The target was a phage capsid protein from Bifidobacterium.

Target sequence: MSASTSQPQPNQQSNSNPETMTAIAMIIGLYLWADSRYTRALGRALNMLRNQHDLANPVTPIRLLQREERRIVDTLDNRTPQLLALLTTAVEHDSIPHALPRRTPPAPPVTLGLLEPPEPPRFDFTVPLGVRATEAIHTDLQTELKDIRARILRQHDDLYKLTAAGAATNSVMANGGTITDAQRSMMTDLLTHGVTGFTDRAGRRWRLSSYVEMAVRTAAMRSLNEAHLQVMQAAGITLFQVPSHLHTCPLCFPWQGRILSVDPDADADGTIDEARAAGLWHPNCEHSLTAWRSGDKRPEPQEWSDRDQQLWESSQKQRELERHVREQKSVYAASHDPQLRKQARVKIRGYQKQLRDLTDTTGLLRRSHREQPDLGLRH

Starting binder sequence: DEEEEGLDDEERELLRFLRRGQAKIDRPLLPYYEAILRADPGNETARAYADYYREFLEKNAKRE

The two are predicted to dock like this:
Amino acid sequence: MSASTSQPQPNQQSNSNPETMTAIAMIIGLYLWADSRYTRALGRALNMLRNQHDLANPVTPIRLLQREERRIVDTLDNRTPQLLALLTTAVEHDSIPHALPRRTPPAPPVTLGLLEPPEPPRFDFTVPLGVRATEAIHTDLQTELKDIRARILRQHDDLYKLTAAGAATNSVMANGGTITDAQRSMMTDLLTHGVTGFTDRAGRRWRLSSYVEMAVRTAAMRSLNEAHLQVMQAAGITLFQVPSHLHTCPLCFPWQGRILSVDPDADADGTIDEARAAGLWHPNCEHSLTAWRSGDKRPEPQEWSDRDQQLWESSQKQRELERHVREQKSVYAASHDPQLRKQARVKIRGYQKQLRDLTDTTGLLRRSHREQPDLGLRH
Amino acid sequence: DEEEEGLDDEERELLRFLRRGQAKIDRPLLPYYEAILRADPGNETARAYADYYREFLEKNAKRE
């Protein structure tokens, strides 16, 4: 029994967009592979630095780390553009069925709320539908992923600066055979967040792979929604409904069930631009749009309740705990020090206990695949 | 295999993962457009898309 009540709605809409979900998983999986590999390379470098009696020779561990970073980034440089092109193709493929006529038995109907098939679209056959709509979004994502690759390449240099900073760094990085509590804490922090990790606007430190997951999902969903919107507009659809999801954030909730238009003069609850400005489709938002036909009854808006607030807060805590489990599993796999491994295992058990308590008291479904460093994508 | 030359085990595992994903993307729409054409042989839009995806799949089948 999964968290089917909350997960099937995104999965049901994702099942309507299977190529896009596959492309998302491929890009995320590539960067999870990179994160795992560089975290283990960092662990080896830290183990070599710890075992040296003389900090005057930190060059060899640093150069070995740099070599791994270059090998990882060569792979990312080669594959990232290929996968972004594949994402563009996948979004286009998933968008086309919304516009096609329903003259073909037994072709399945377009699943996203069309009540009658539109007239056949008139497309320029030399330019696939949706390519221009998504190009800017995918270019921005390419730029973000380039920044991530640059951060990976900088990790060795930042570690060298730590080893060169003097006596405090010496006490952390090199101590023949015995690690003090301060050294252990420093090594845990580096393995948890990376040397060059990402700090968001709220001051939270992220592993680069977690940031990539958010960035890719956000860009892909925005791209998919733009492509769907353009296809439906070309088919003559002017009114669109925001579907309702469980565990929705406070920014998205007022828009669920609402009827949106592009035209501000249309008989709608608001415009797509108004909804976007108010925070619909914020980062990690998975809401989509479905067609709405004039003459249908409009759903009444729902009020945000104390229960809605509690479920949303609990789902946010669940995501946080899942992330901490993944982080500590990565520390465990990368650590060569038995005490660091023991401490990581204790933290994993503690976070998993909190997850059990949370799911038991709230009814949220435990998501074991999200407790794996690769999100279960490669198994 | 030329793509696997010089790769270590982790890199080979990544390549297999990417190949499985790409295969899932290559296939899904041609049968849909072909079904439209069986019911409506004069549908020029469906024919254009069917021709496009058929060519795409042929090119990618030779790379497998």

All structures and effects on binding were computed from models of the complex, and none was measured.

The first mutant combined the binder mutations D8H, E13I and F17H and ranked far worse than the starting design, which remained the template. D8 had formed a salt bridge with target R37, and F17 had rested against target M26, G29, L377 and R378, whereas E13 had no stable partner. The mutant could not be placed reliably, so the lost charge and the more polar ring were both possible causes.

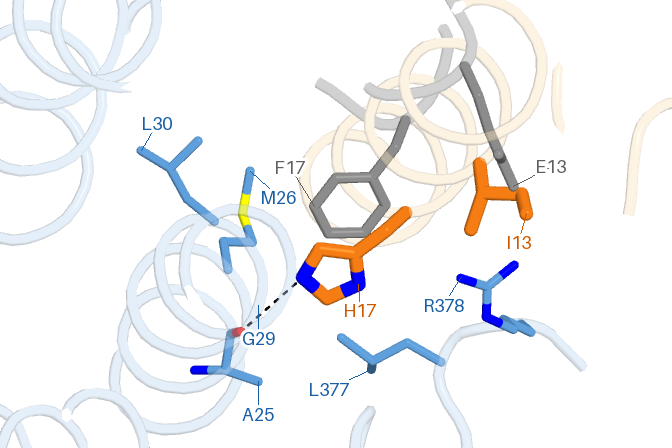
Binder mutations F17H and E13I near target M26, G29, L377 and R378, with old side chains in gray, new ones in orange and target residues in blue. Only one of the repeated predictions is pictured each time, with dashes for its possible hydrogen bonds; the text counts only contacts that most of the models share.

L18N with I36V gave a large predicted loss. Binder L18 had lain against target M26, R79 and L83, while I36 made no consistent contact. No dependable pose emerged, but a polar amide was probably a poor substitute for leucine in this largely nonpolar patch.

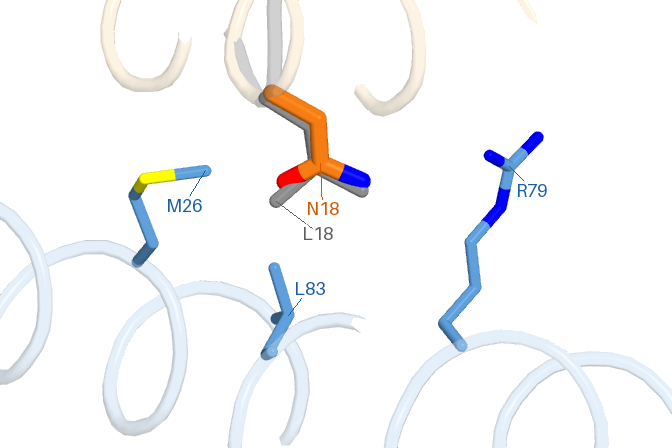
Binder mutation L18N with target M26, R79 and L83.

G6D, E10D and A48E together were computed to be neutral and were not kept. Although the binder shifted, D6 preserved the backbone hydrogen bond to target R71, and D10 still formed salt bridges with target R37 and R40 and a hydrogen bond with W33. Binder position 48 had no lasting contact in either form.

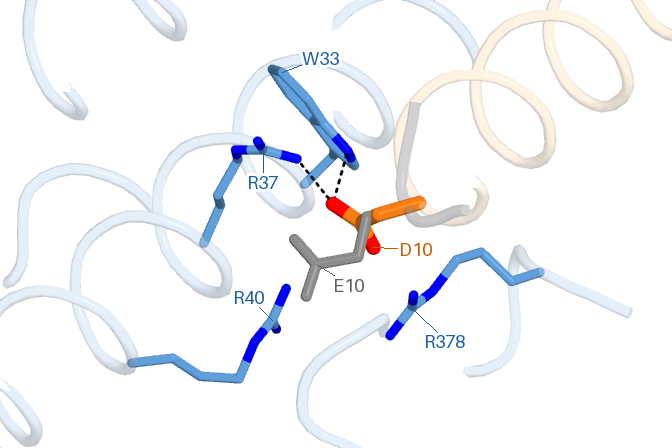
Binder mutation E10D with target W33, R37 and R40.

The mutant carrying E4A, Y33F and I36V ranked better and became the template. The pose moved, but none of these positions touched the target steadily before or after, so their contacts did not explain the gain. The tolerance of I36V here suggested that L18N had driven the earlier loss.

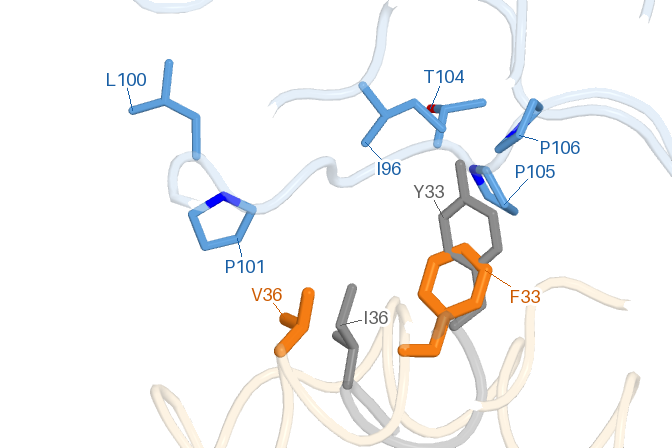
Binder mutations Y33F and I36V with target I96, L100, P101 and P106.

D8Y, R27D and Y32V were predicted to destabilize the complex severely. In the template, D8 paired with target R37, R27 grazed target H93, and Y32 leaned on target I96. The mutant had no well-defined pose. Removal of the acid at position 8 again accompanied a large loss, though the charge reversal at 27 and the smaller side chain at 32 may have contributed.

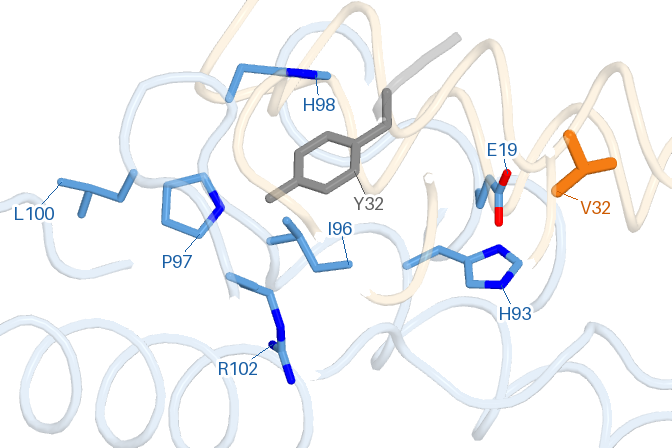
Binder mutation Y32V, overlaid on the template's pose, with target H93, I96 and L100.

A large predicted loss also followed G6E, G21V and Y52G. Binder G6 had made a backbone hydrogen bond to target R71, G21 had brushed target T22 and M26, and Y52 had contacted target P120. Valine may have crowded the interface, or the new glycine may have loosened the binder's second helix, but the mutant's placement was too uncertain to tell.

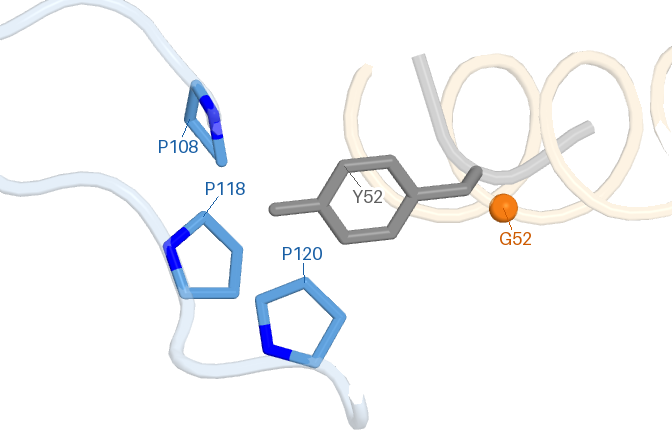
Binder mutation Y52G, overlaid on the template's pose, with target P108, P118 and P120.

L18F, K24Y and Y49A were computed to be unfavorable. F18 kept the leucine's partners and added target L30, Y24 reached beyond target T22 to P18 and E19, and A49 met target F125 instead of grazing P121 and F123. However, the binder shifted, and its E11 and L14 lost their packing against target W33 and L30, respectively. The bulkier rings may thus have gained contacts at the expense of existing ones.

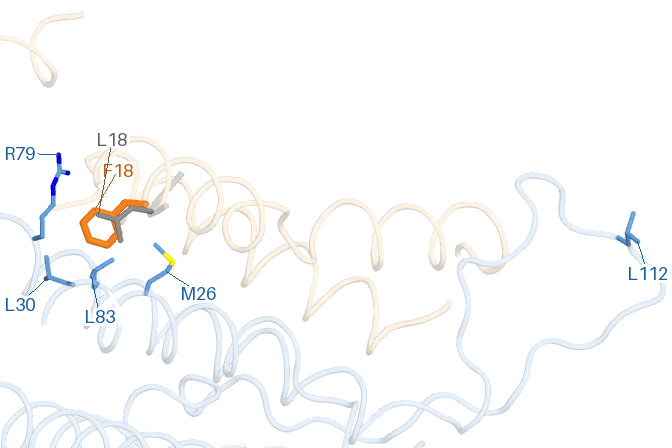
Binder mutation L18F with target M26, L30, R79 and L83.

E10D paired with D26Y was predicted to boost binding, and both were carried forward. D10 retained the salt bridges to target R37 and R40 and added a hydrogen bond to W33 alongside the backbone one. Y26 lightly touched target L86, whereas D26 had lacked a stable partner. In the adjusted pose, binder P28 met target E19 and binder Y32 hydrogen-bonded to the backbone of target R103, while binder Q22 and I25 left target L86 and A90, respectively. Neither mutation was tested alone.

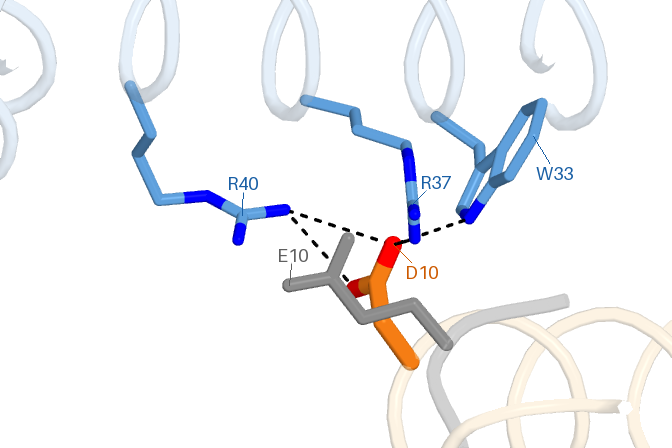
Binder mutation E10D beside target W33, R37 and R40.

D8E, F33Q and Y52H produced a predicted gain, making this mutant the template. E8 maintained the salt bridge with target R37, Q33 gave up the phenylalanine's contact with target F125, and position 52 had no steady contact before or after. As the pose changed, binder E11 lost packing against target R37 and R71, and binder Y32 lost its hydrogen bond. The contacts offered no clear reason for the gain.

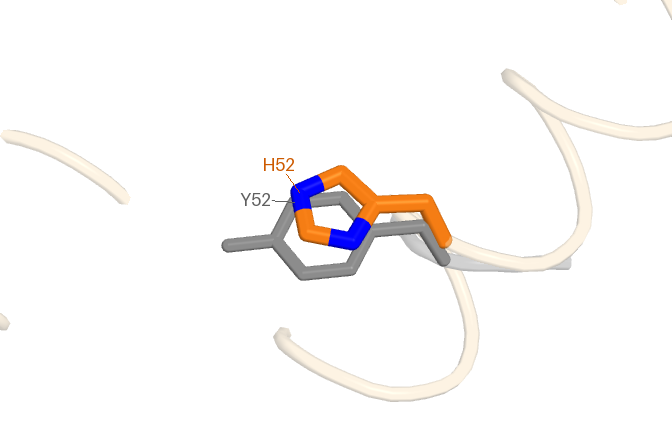
Binder mutation Y52H, with the old binder overlaid on the new pose and no target residue near enough to draw.

F17Y, Y32F and V36T left the ranking essentially unchanged, and the template stood. Y17 kept the packing of F17 and added a hydrogen bond to the backbone of target A25. F32 exchanged target P106 for glancing contacts with H93 and I96, while position 36 still had no regular partner. Position 17 appeared to accept either large aromatic ring.

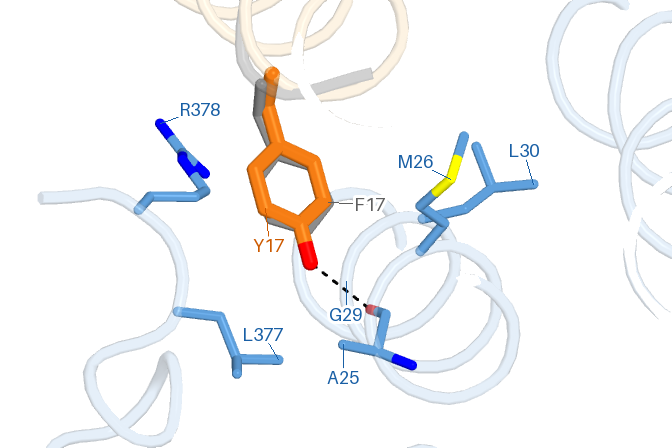
Binder mutation F17Y with target A25, M26, G29, L377 and R378.

A4D, E8D and D10E brought no appreciable predicted change and were not adopted. Binder position 8 still paired with target R37, and position 10 with target R37 and R40, while position 4 remained without a stable contact. Charge therefore seemed more important than side-chain length at positions 8 and 10.

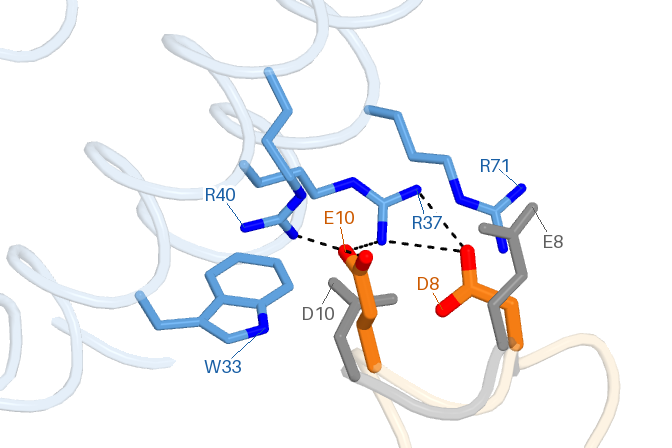
Binder mutations D10E and E8D with target W33, R37, R40 and R71.

E8D, L14Y and F17Q were predicted to diminish binding sharply. No reliable pose was found, but aspartate had already served at position 8 as a partner for target R37, which pointed to the other mutations. Tyrosine may have been too large for the site of L14 against target L30 and W33, and glutamine lacked the ring that had covered target M26 and G29.

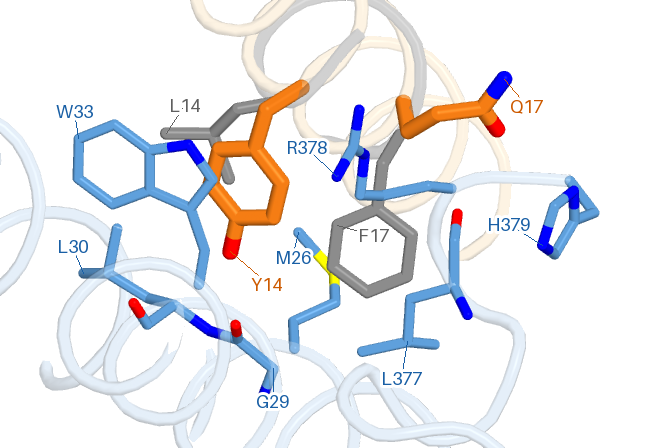
Binder mutations L14Y and F17Q with target M26, G29, L30 and W33.

The G6Q, E8D and I25R mutant ranked far worse. Binder I25 had nestled among target E19, T22, A23 and L86, and the arginine gained a salt bridge to E19 but lost A23. Q6 only skimmed target R71, without the backbone hydrogen bond, while D8 still paired with target R37. The shifted binder also lost the contacts of its E3, P28 and L29 with target R79, E19 and H93, respectively. The new salt bridge apparently could not offset these disruptions.

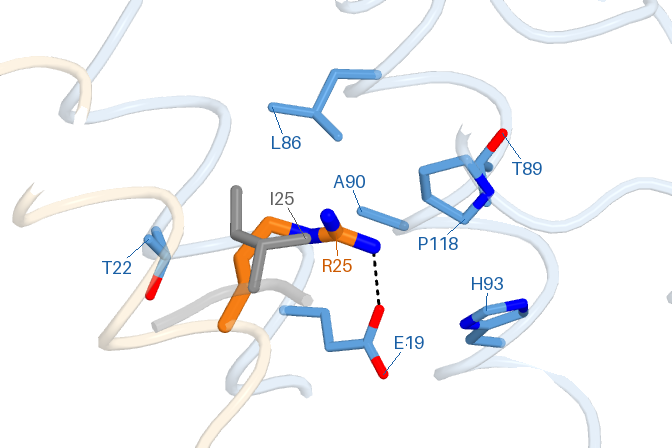
Binder mutation I25R with target E19, T22, L86 and H93.

The best design overall carried E4A, D8E, E10D, D26Y, Y33Q, I36V and Y52H. It ranked far better than the starting design, and its interface was predicted with confidence.

Final binder sequence: DEEAEGLEDDERELLRFLRRGQAKIYRPLLPYQEAVLRADPGNETARAYADHYREFLEKNAKRE

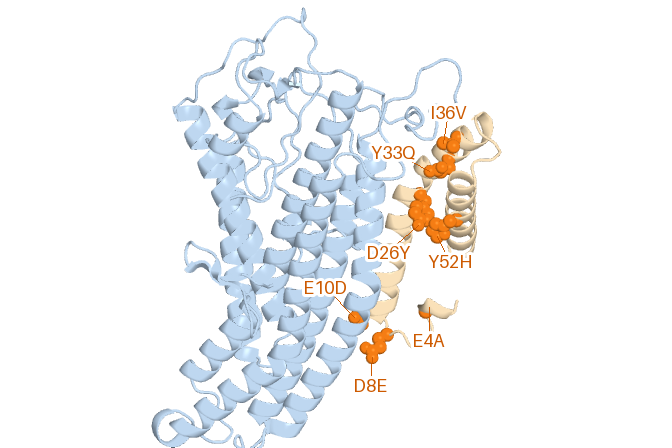
The final complex, with the target in pale blue, the binder in pale orange and side chains that differ from the start as orange spheres.

The predictions favored a binder that engaged this target through its first helix and the preceding loop. Acids at binder positions 8, 10 and 11 matched the cluster of target R37, R40 and R71, with either aspartate or glutamate serving at 8 and 10. Binder E3 added a salt bridge to target R79, and binder G6 a backbone hydrogen bond to target R71. Further along, the models favored leucines at 14 and 18, phenylalanine or tyrosine at 17, and isoleucine at 25, covering the nonpolar surface around target A23, M26, L30, W33, L83 and L86.

Because mutations were always combined, the changes to avoid could only be inferred. They were removal of the acid at binder position 8, histidine or glutamine at 17, a polar residue at 18, extra bulk at 14, 18 or 21, and a long, charged side chain at 25.